# Reading a Minibinder Interface on a Site-Specific Integrase

## The target and its site

The target is a site-specific integrase from *Ralstonia solanacearum*, possibly just one domain of it. Enzymes of this family cut and rejoin DNA at particular sequences. The binder is a 93-residue minibinder, and we follow it through successive mutants, each built on the running best. Structures and binding verdicts alike are computed from models; nothing here is measured.

Target sequence: MNKFLDGEIVLCTHDDGESELKAGQPSFFIETGNDATVFEEPTLFLDQEFASAGATPSRHTWAAAGQALKTWFQYLQAIEKDWSAATAQDRIDYRDAYLNAISPRTGQAYEASTVAARMSVIRAFYVYARASDWYHGDVGLTRSAEVLHS

Starting binder sequence: EIEIASNENGKDTLYYKDDDGNTKDLIHEGILDVERSLTVKDGTRTYVFRFTLTDKDGNERVVMEEEVTLPPGESSTSKELIVELAERILAQQ

Predicted complex (target, then binder):
């Protein structure tokens, strides 16, 4: 059984003071029918990139990044691909799927800027995952890291 | 039938699809969203669900906040629990 492929990706938020995570900080779980386990890689990424950065982290920024990754993982589940096997074509196909989709919340197409921001979060996650030795593929990281300073 | 989709604001939006596939609000007043938190201890899952309704002016209010504890081995999912709780909210309308 592959928990990623067979489980539901759940993004949870924390109340103020209930854990070592900051209030509003997202955590990922993988739910199966009778269990839920922490999905550590994206949880650690969000903790490292947003909560620890400290400049002007906001609850909205964390939630937006969490939703970008959640929709990405849901996409990969729909094509029956483990997150660690994702390719550059998968990220392009994700972009195209969302550019052609209607938001169920607004009843309108997703804005291109929203999709682009999500693509950027996905890329950042895989940069972090590769640096952490969790991921050995390429989702479109070939533009030099020296060019992307901040 | 109640559907759930990840939304732009980091919550999940609850909505209804009619037979033609058109998305409809569950509640006439506005958009119903849900947040969940989860604590897992010794196989016991404790969820807290917070449902918010956003009216057309953008005003939010909490319409339900519910804690649900699932003992080890219970096969219910948070998605199933959310649907059940949403049905309770609708029954109050």
């Amino acid at each position: 059984m592959n928990k990623f492929l067979d489980g539901e990706i759940v993004l949870c938020t924390h109340d103020d003071g209930e854990s070592e995570l900051k209030a509003g900080q997202p955590s990922f779980f993988i739910e199966t029918g009778n269990d839920a386990t922490v999905f550590e890689e994206p949880t650690l990424f969000l903790d490292q990139e947003f909560a620890s950065a400290g400049a002007t982290p906001s609850r909205h920024t964390w939630a937006a990044a969490g939703q970008a990754l959640k929709t990405w993982f849901q996409y990969l589940q729909a094509i029956e691909k483990d997150w660690s096997a994702a390719t550059a074509q998968d990220r392009i196909d994700y972009r195209d799927a969302y550019l052609n989709a209607i938001s169920p919340r607004t009843g309108q197409a997703y804005e291109a800027s929203t999709v682009a921001a999500r693509m950027s979060v996905i890329r950042a996650f895989y940069v972090y995952a590769r640096a952490s030795d969790w991921y050995h593929g390429d989702v479109g990281l070939t533009r030099s890291a020296e060019v992307l300073h901040s | 039938e109640i559907e759930i989709a990840s939304n732009e604001n980091g919550k999940d939006t609850l909505y209804y699809k009619d037979d033609d596939g058109n998305t409809k609000d569950l509640i006439h007043e506005g958009i119903l969203d849900v947040e969940r938190s989860l604590t897992v201890k010794d196989g016991t899952r404790t969820y807290v669900f917070r449902f918010t309704l956003t009216d057309k002016d953008g005003n939010e209010r909490v319409v339900m906040e519910e804690e649900v504890t699932l003992p080890p081995g219970e096969s219910s999912t948070s998605k199933e629990l959310i649907v059940e709780l949403a049905e309770r909210i609708l029954a109050q309308q």

The site on the target has three parts. One is basic and polar, with target K70, Q67 and R59 on helices and S103, P104 and R105 in a loop. The second is a strand region with target E8, V10, C12, F29 and E31. The third is made of loops, around target H14 and D16 and around G33, N34 and D35. The starting binder meets the site mostly through its strands, with help from a loop near its front and the start of its helix.

## Strands 2 and 5: P104, E31 and the N34 loop

The first mutant combines Y15->W and Y47->K. Carrying both, the binder is probably weaker than the running best, so the start is kept. In the start, binder Y15 on strand 2 rests on target P104, while Y47 on strand 5 hydrogen-bonds to target E31 and lies against it. The model settles on no reliable placement for the mutant, so its new contacts are unknown. Lysine could in principle pair with acidic E31, but it lacks tyrosine's ring, which may be part of the loss.

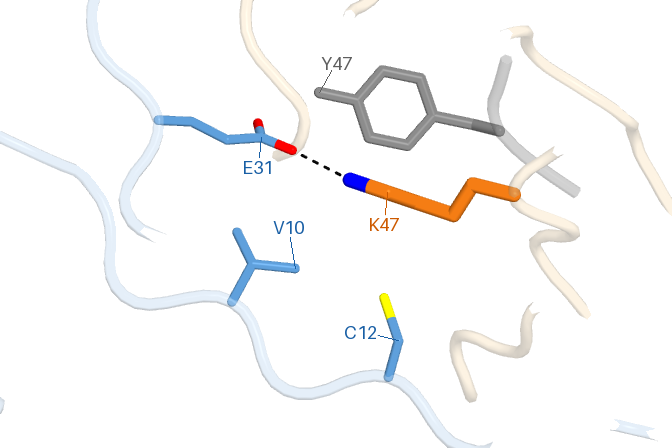
Close-up of Y47->K near target V10, C12 and E31, with the old side chain in gray, the new one in orange and the target's residues in blue. Dashes in these pictures mark polar contacts in a single prediction; some don't hold up in repeat predictions, and the text doesn't count them.

The next mutant carries R45->F, Y47->R and S75->T. Binding-wise, this variant is predicted to be impaired, and the start stays in place. Binder R45, also on strand 5, originally lies along target N34, D35 and A36; S75, in a loop, only grazes G33 and N34. Again no dependable mutant pose emerges. Phenylalanine cannot offer arginine's charge or hydrogen bonds to this polar loop, a plausible cost, though three substitutions share the result.

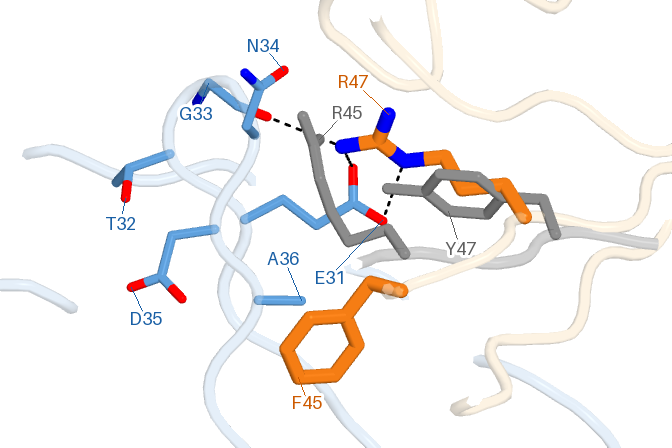
Close-up of R45->F and Y47->R, with target E31, T32, G33, N34, D35 and A36 drawn.

## The front loop and strand 2: Q67 and K70

Here the substitutions are K11->I and D12->Q. Honestly, this mutant looks like a large step backward in the predictions, and the start remains the running best. Binder K11 sits in a loop and hydrogen-bonds through its backbone to target Q67; neighboring D12, on strand 2, forms a salt bridge with target K70. The mutant's contacts cannot be read with confidence. Glutamine is neutral, so it cannot replace the salt bridge, and that probably contributes.

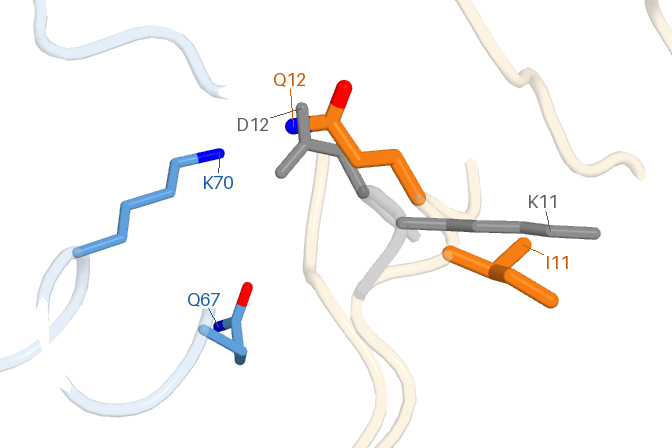
Close-up of D12->Q and K11->I, with target Q67 and K70 drawn.

## Strands 2, 4 and 5: from R105 across to F29

The next mutant has I31->H, R45->K and Y47->Q. With these in place, predicted binding falls, and the start is retained. On strand 4, binder H31 keeps I31's contact with target R105 and adds a side-chain hydrogen bond to its backbone. Strand 5 changes more: K45 leaves N34, D35 and A36 for a slight touch on F29, and Q47 gives up E31 for light contact with V10 and C12. Binder S78 also loses its backbone hydrogen bond to E31. New contacts appear, from binder R36 to target E8 and from binder P71 to N34. Lysine keeps arginine's charge but not its broad, flat end group, which may be why the loop contact is lost.

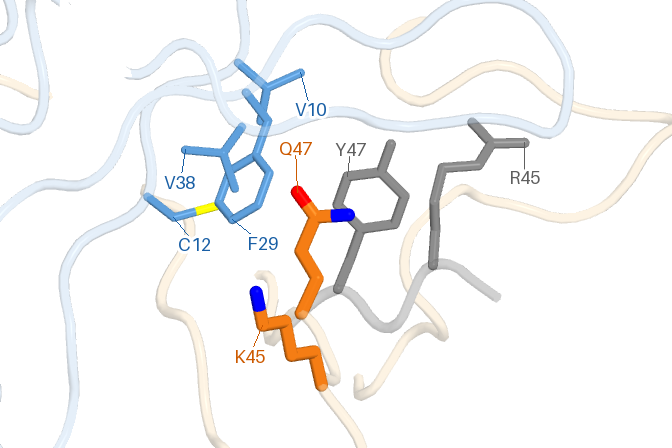
Close-up of R45->K and Y47->Q, the old binder laid onto the new pose, with target V10, C12, F29 and V38 drawn.

Next come T13->F on strand 2 and E74->V in a loop. Relative to the running best, this pair is predicted to bind worse, so the start carries on. Binder F13 holds T13's contact with target R105 and adds P104, while V74 drops E74's faint contact with G33 and N34. Elsewhere, binder S6 no longer rests on K70, and K11 loses its backbone hydrogen bond to Q67. Binder T23 trades its packing against P104 for a side-chain hydrogen bond to that residue's backbone. The larger ring gains local contact, but its bulk may disturb its neighbors.

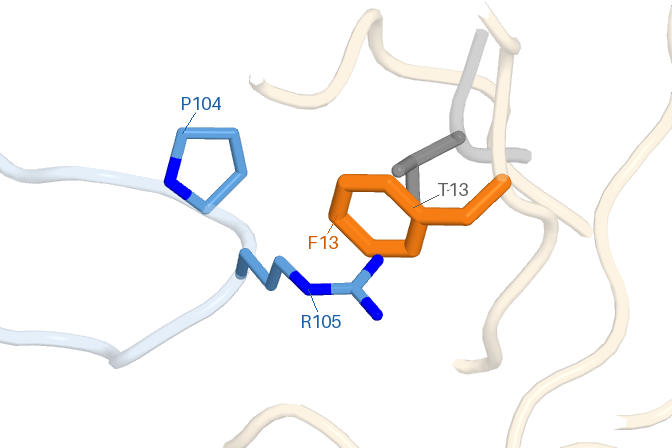
Close-up of T13->F, with target P104 and R105 drawn.

Then Y15->F, E35->K and V40->F are tried together. This mutant vs. the running best: weaker, by prediction, and the start still stands. In the start, binder E35 on strand 4 forms a salt bridge with target R59, and V40 farther along the strand lightly meets F29 and A36. The new contacts are unresolved. E35->K sets a positive charge where R59 had a negative partner, a likely source of repulsion, though the other two substitutions may matter too.

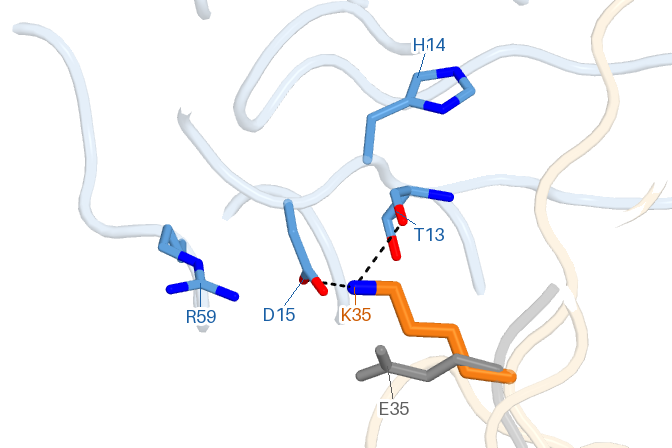
Close-up of E35->K, with target T13, H14, D15 and R59 drawn.

## Binder loops and the start of the helix

The next mutant has one substitution, D25->N, in a binder loop. Carrying it, the binder is probably stronger than the running best, and it becomes the new one. Neither D25 nor N25 makes a steady contact with the target. The substitution removes a negative charge, but the contacts do not explain the gain.

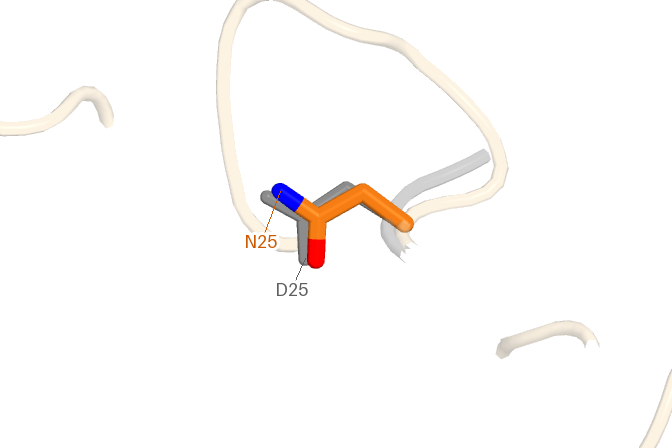
Close-up of D25->N, with no target residue close enough to be drawn.

On top of that come N7->D in the front loop and K79->S on helix 1. Binding-wise, the double variant is predicted to be improved, and both substitutions are carried forward. Binder N7 had a backbone hydrogen bond to target Q67 and lay against R105. D7 stays against R105, with side-chain hydrogen bonds to S103 and to the backbone of R105, but the bond to Q67 is gone. Binder K79 rested on target E8; S79 hydrogen-bonds to it. An acidic side chain plausibly suits the surroundings of basic R105, though the pair cannot be separated.

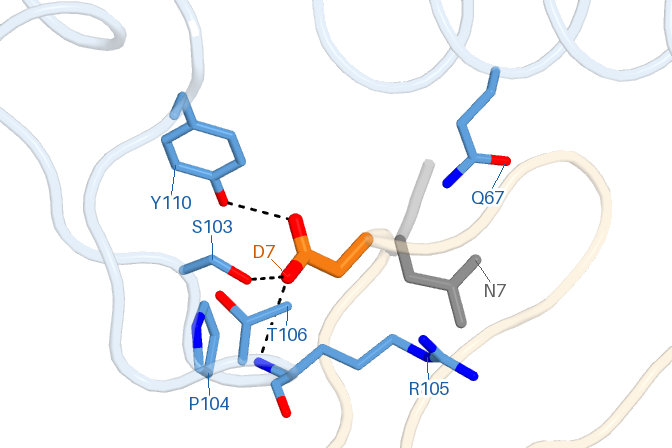
Close-up of N7->D, with target Q67, S103, P104, R105, T106 and Y110 drawn.

## Strand 4 and the loop before the helix

This mutant combines D12->A, R36->L and S76->T. Honestly, it looks like a wash in the predictions, so the running best is unchanged. A12 loses the salt bridge with target K70. On strand 4, binder L36 keeps its contact with V10 but not C12, and its backbone bonds to T13 and now H14. In the loop, T76 forms a backbone-to-backbone hydrogen bond with G33, where S76 made only slight contact. Binder G10, E35 and R50 also gain contacts around T13 and H14. R36 had sat near K70, which is also positive, so removing that repulsion may offset the lost salt bridge.

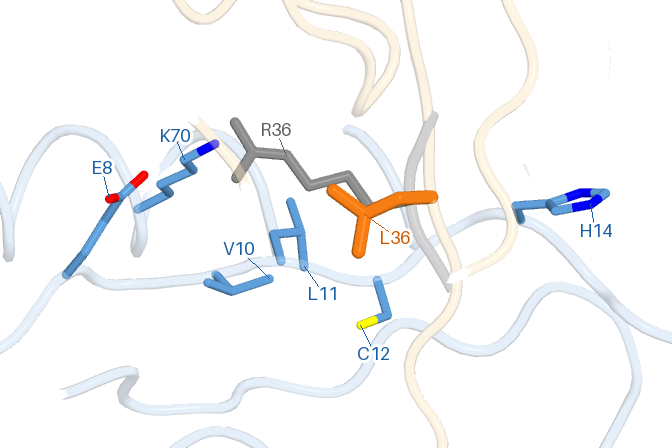
Close-up of R36->L, with target E8, V10, L11, C12, H14 and K70 drawn.

Now Y15->H, R45->K and S78->A are made together. With them in place, predicted binding falls by a large margin, and the running best holds. The residues replaced had touched P104 (Y15), N34 and A36 (R45), and E31, which S78 at the start of helix 1 holds through both backbone and side-chain hydrogen bonds. The mutant's own contacts are not reliably modeled. Alanine has no hydroxyl, so it cannot make S78's side-chain bond, one probable loss among three changes.

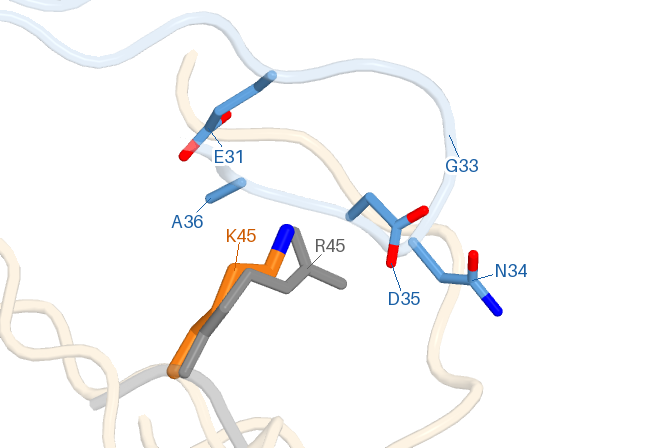
Close-up of R45->K, with target E31, G33, N34, D35 and A36 drawn.

The next set is V40->I, E67->K and S75->E. Relative to the running best, this mutant is predicted to bind better, and it takes over. Binder I40 lies firmly against target F29 and A36, where V40 only brushed them. E75 hydrogen-bonds to N34 and rests on it, while position 67, on strand 6, has no steady contact before or after. Nearby, binder R36 gains a backbone-to-backbone bond with H14, and S37 reaches H14 and D16. Isoleucine's extra carbon probably helps cover the nonpolar surface, but the gain belongs to the set.

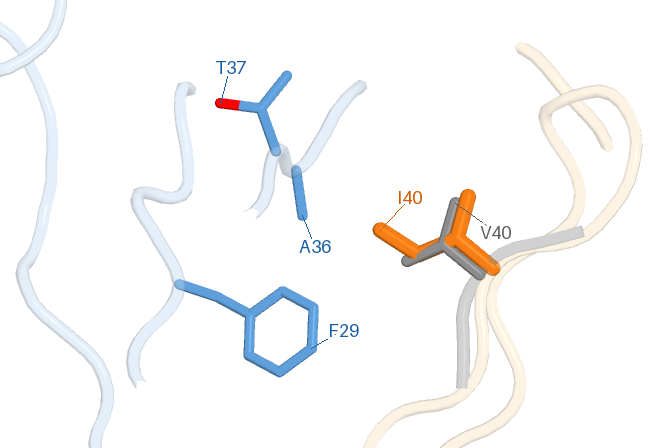
Close-up of V40->I, with target F29, A36 and T37 drawn.

## R105, the H14 loop and E8

Here D33->S, S37->R and E75->I are combined. The mutant vs. the running best: weaker, by prediction, so it is not carried forward. Binder D33, on strand 4, had a salt bridge with target R105; S33 has no steady contact. R37 leaves H14 and D16 for T13, and I75 only skims G33 and N34. Binder T13 also loses R105, while R36 and V48 lose contacts with H14. Serine carries no charge to pair with R105, which probably hurts.

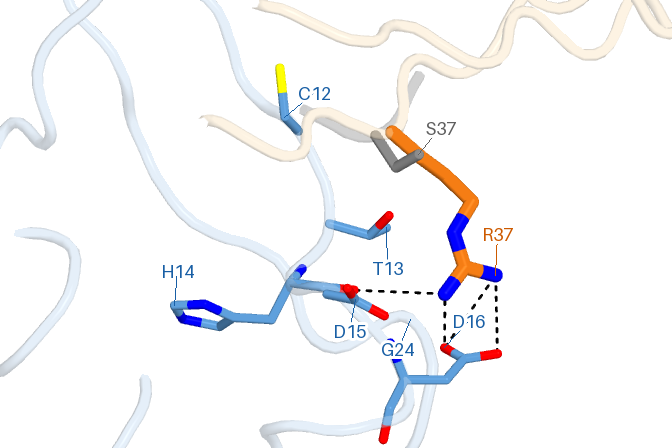
Close-up of S37->R, with target C12, T13, H14, D15, D16 and G24 drawn.

The following mutant has I31->N and S79->I. Carrying both, the binder is probably weaker than the running best, which stays. Binder N31 still lies against target R105. I79 still meets target E8 but without S79's hydrogen bond. Binder E8 and N9 gain contacts with Q67, A63 and A64, while R36 and S37 lose theirs with H14 and D16. A nonpolar side chain is a poor partner for acidic E8, which may explain part of the drop.

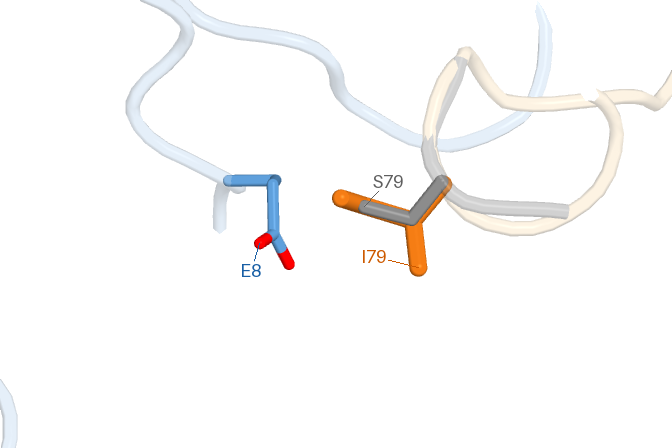
Close-up of S79->I, with target E8 drawn.

Next, E8->R, E74->Y and S76->D are introduced. Binding-wise, the variant is predicted to be badly impaired, and the running best is kept. Binder E8, in the front loop, had light contact with A64, Q67, T114 and R118; R8 now lies against target R105. Y74 touches G33 and N34 as faintly as E74 did, and D76 loses S76's backbone bond to G33. Binder S6, D7 and N9 pick up contacts, but R36 and S37 again lose theirs with H14 and D16. Two positive charges meeting at R105 should repel, a likely contributor.

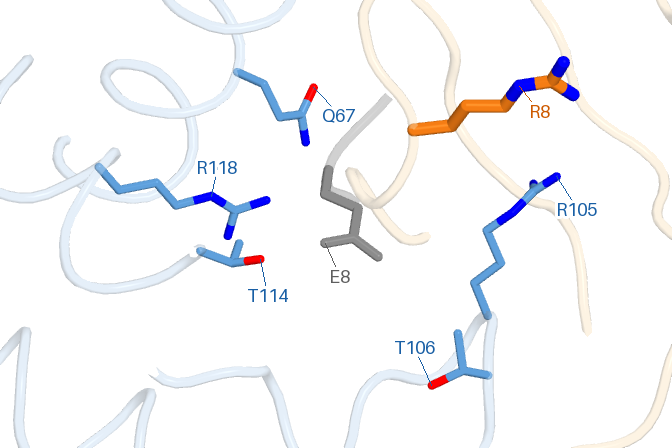
Close-up of E8->R, with target Q67, R105, T106, T114 and R118 drawn.

Another mutant carries a single substitution, D33->W. Honestly, it looks like a step backward in the predictions, and the running best is unchanged. W33 has no steady contact in place of D33's salt bridge with target R105, and binder A5, Y15 and T23 all come away from P104. Tryptophan is neutral and cannot replace the charge pairing. With nothing else changed, the predicted loss belongs to this substitution.

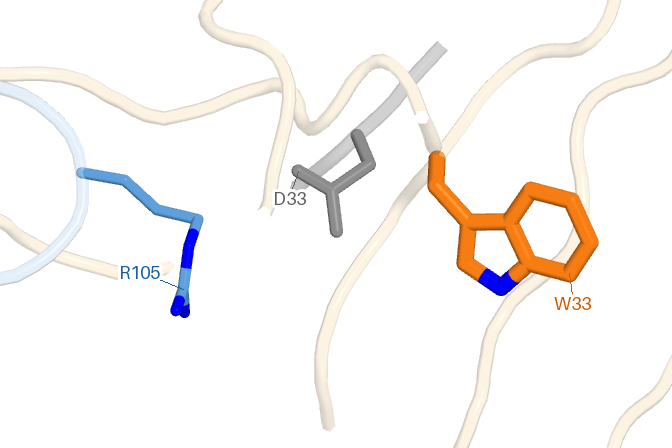
Close-up of D33->W, with target R105 drawn.

## The final design

The overall best is the mutant that added V40->I, E67->K and S75->E to D25->N, N7->D and K79->S. It is predicted to bind far better than the start.

Final binder sequence: EIEIASDENGKDTLYYKDDDGNTKNLIHEGILDVERSLTIKDGTRTYVFRFTLTDKDGNERVVMEEKVTLPPGEESTSSELIVELAERILAQQ

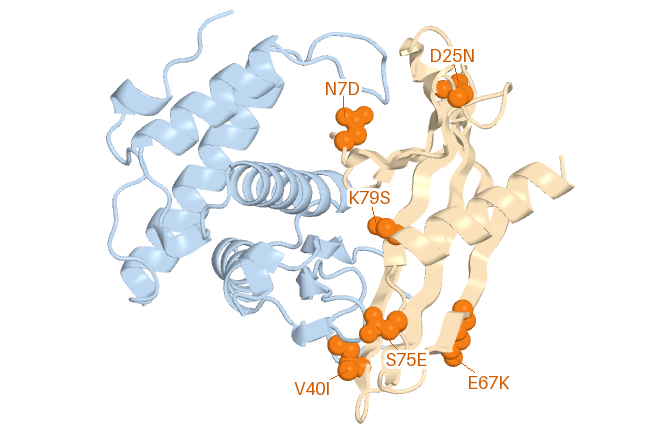
The whole final complex, with the target in pale blue, the binder in pale orange and the side chains that differ from the start as orange spheres.

## What this target wants from a binder

The predictions favor acidic side chains facing the target's basic patch. D33 opposite R105 is the clearest case, since D33->W fails alone. E35 opposite R59 and D7 beside R105 fit the same idea, but were tested only in company. D12 opposite K70 is less certain: losing it accompanies one large drop and one draw. Positive charge is best kept away from R105 and R59.

On strand 5, the predictions favor Y47 at E31 and R45 along the N34 loop; every replacement tried lowers predicted binding, always alongside other changes. Y15 against P104 shows the same pattern. At position 40, isoleucine appears in a gain and phenylalanine in a loss, which hints at a nonpolar side chain of moderate size against F29 and A36.

Near the helix, small polar S78 and S79 suit E31 and E8, and E75 suits N34, again with the doubt that comes from combined changes. Finally, D25->N is a reminder that a substitution without target contacts can still shift the prediction, for reasons the interface does not show.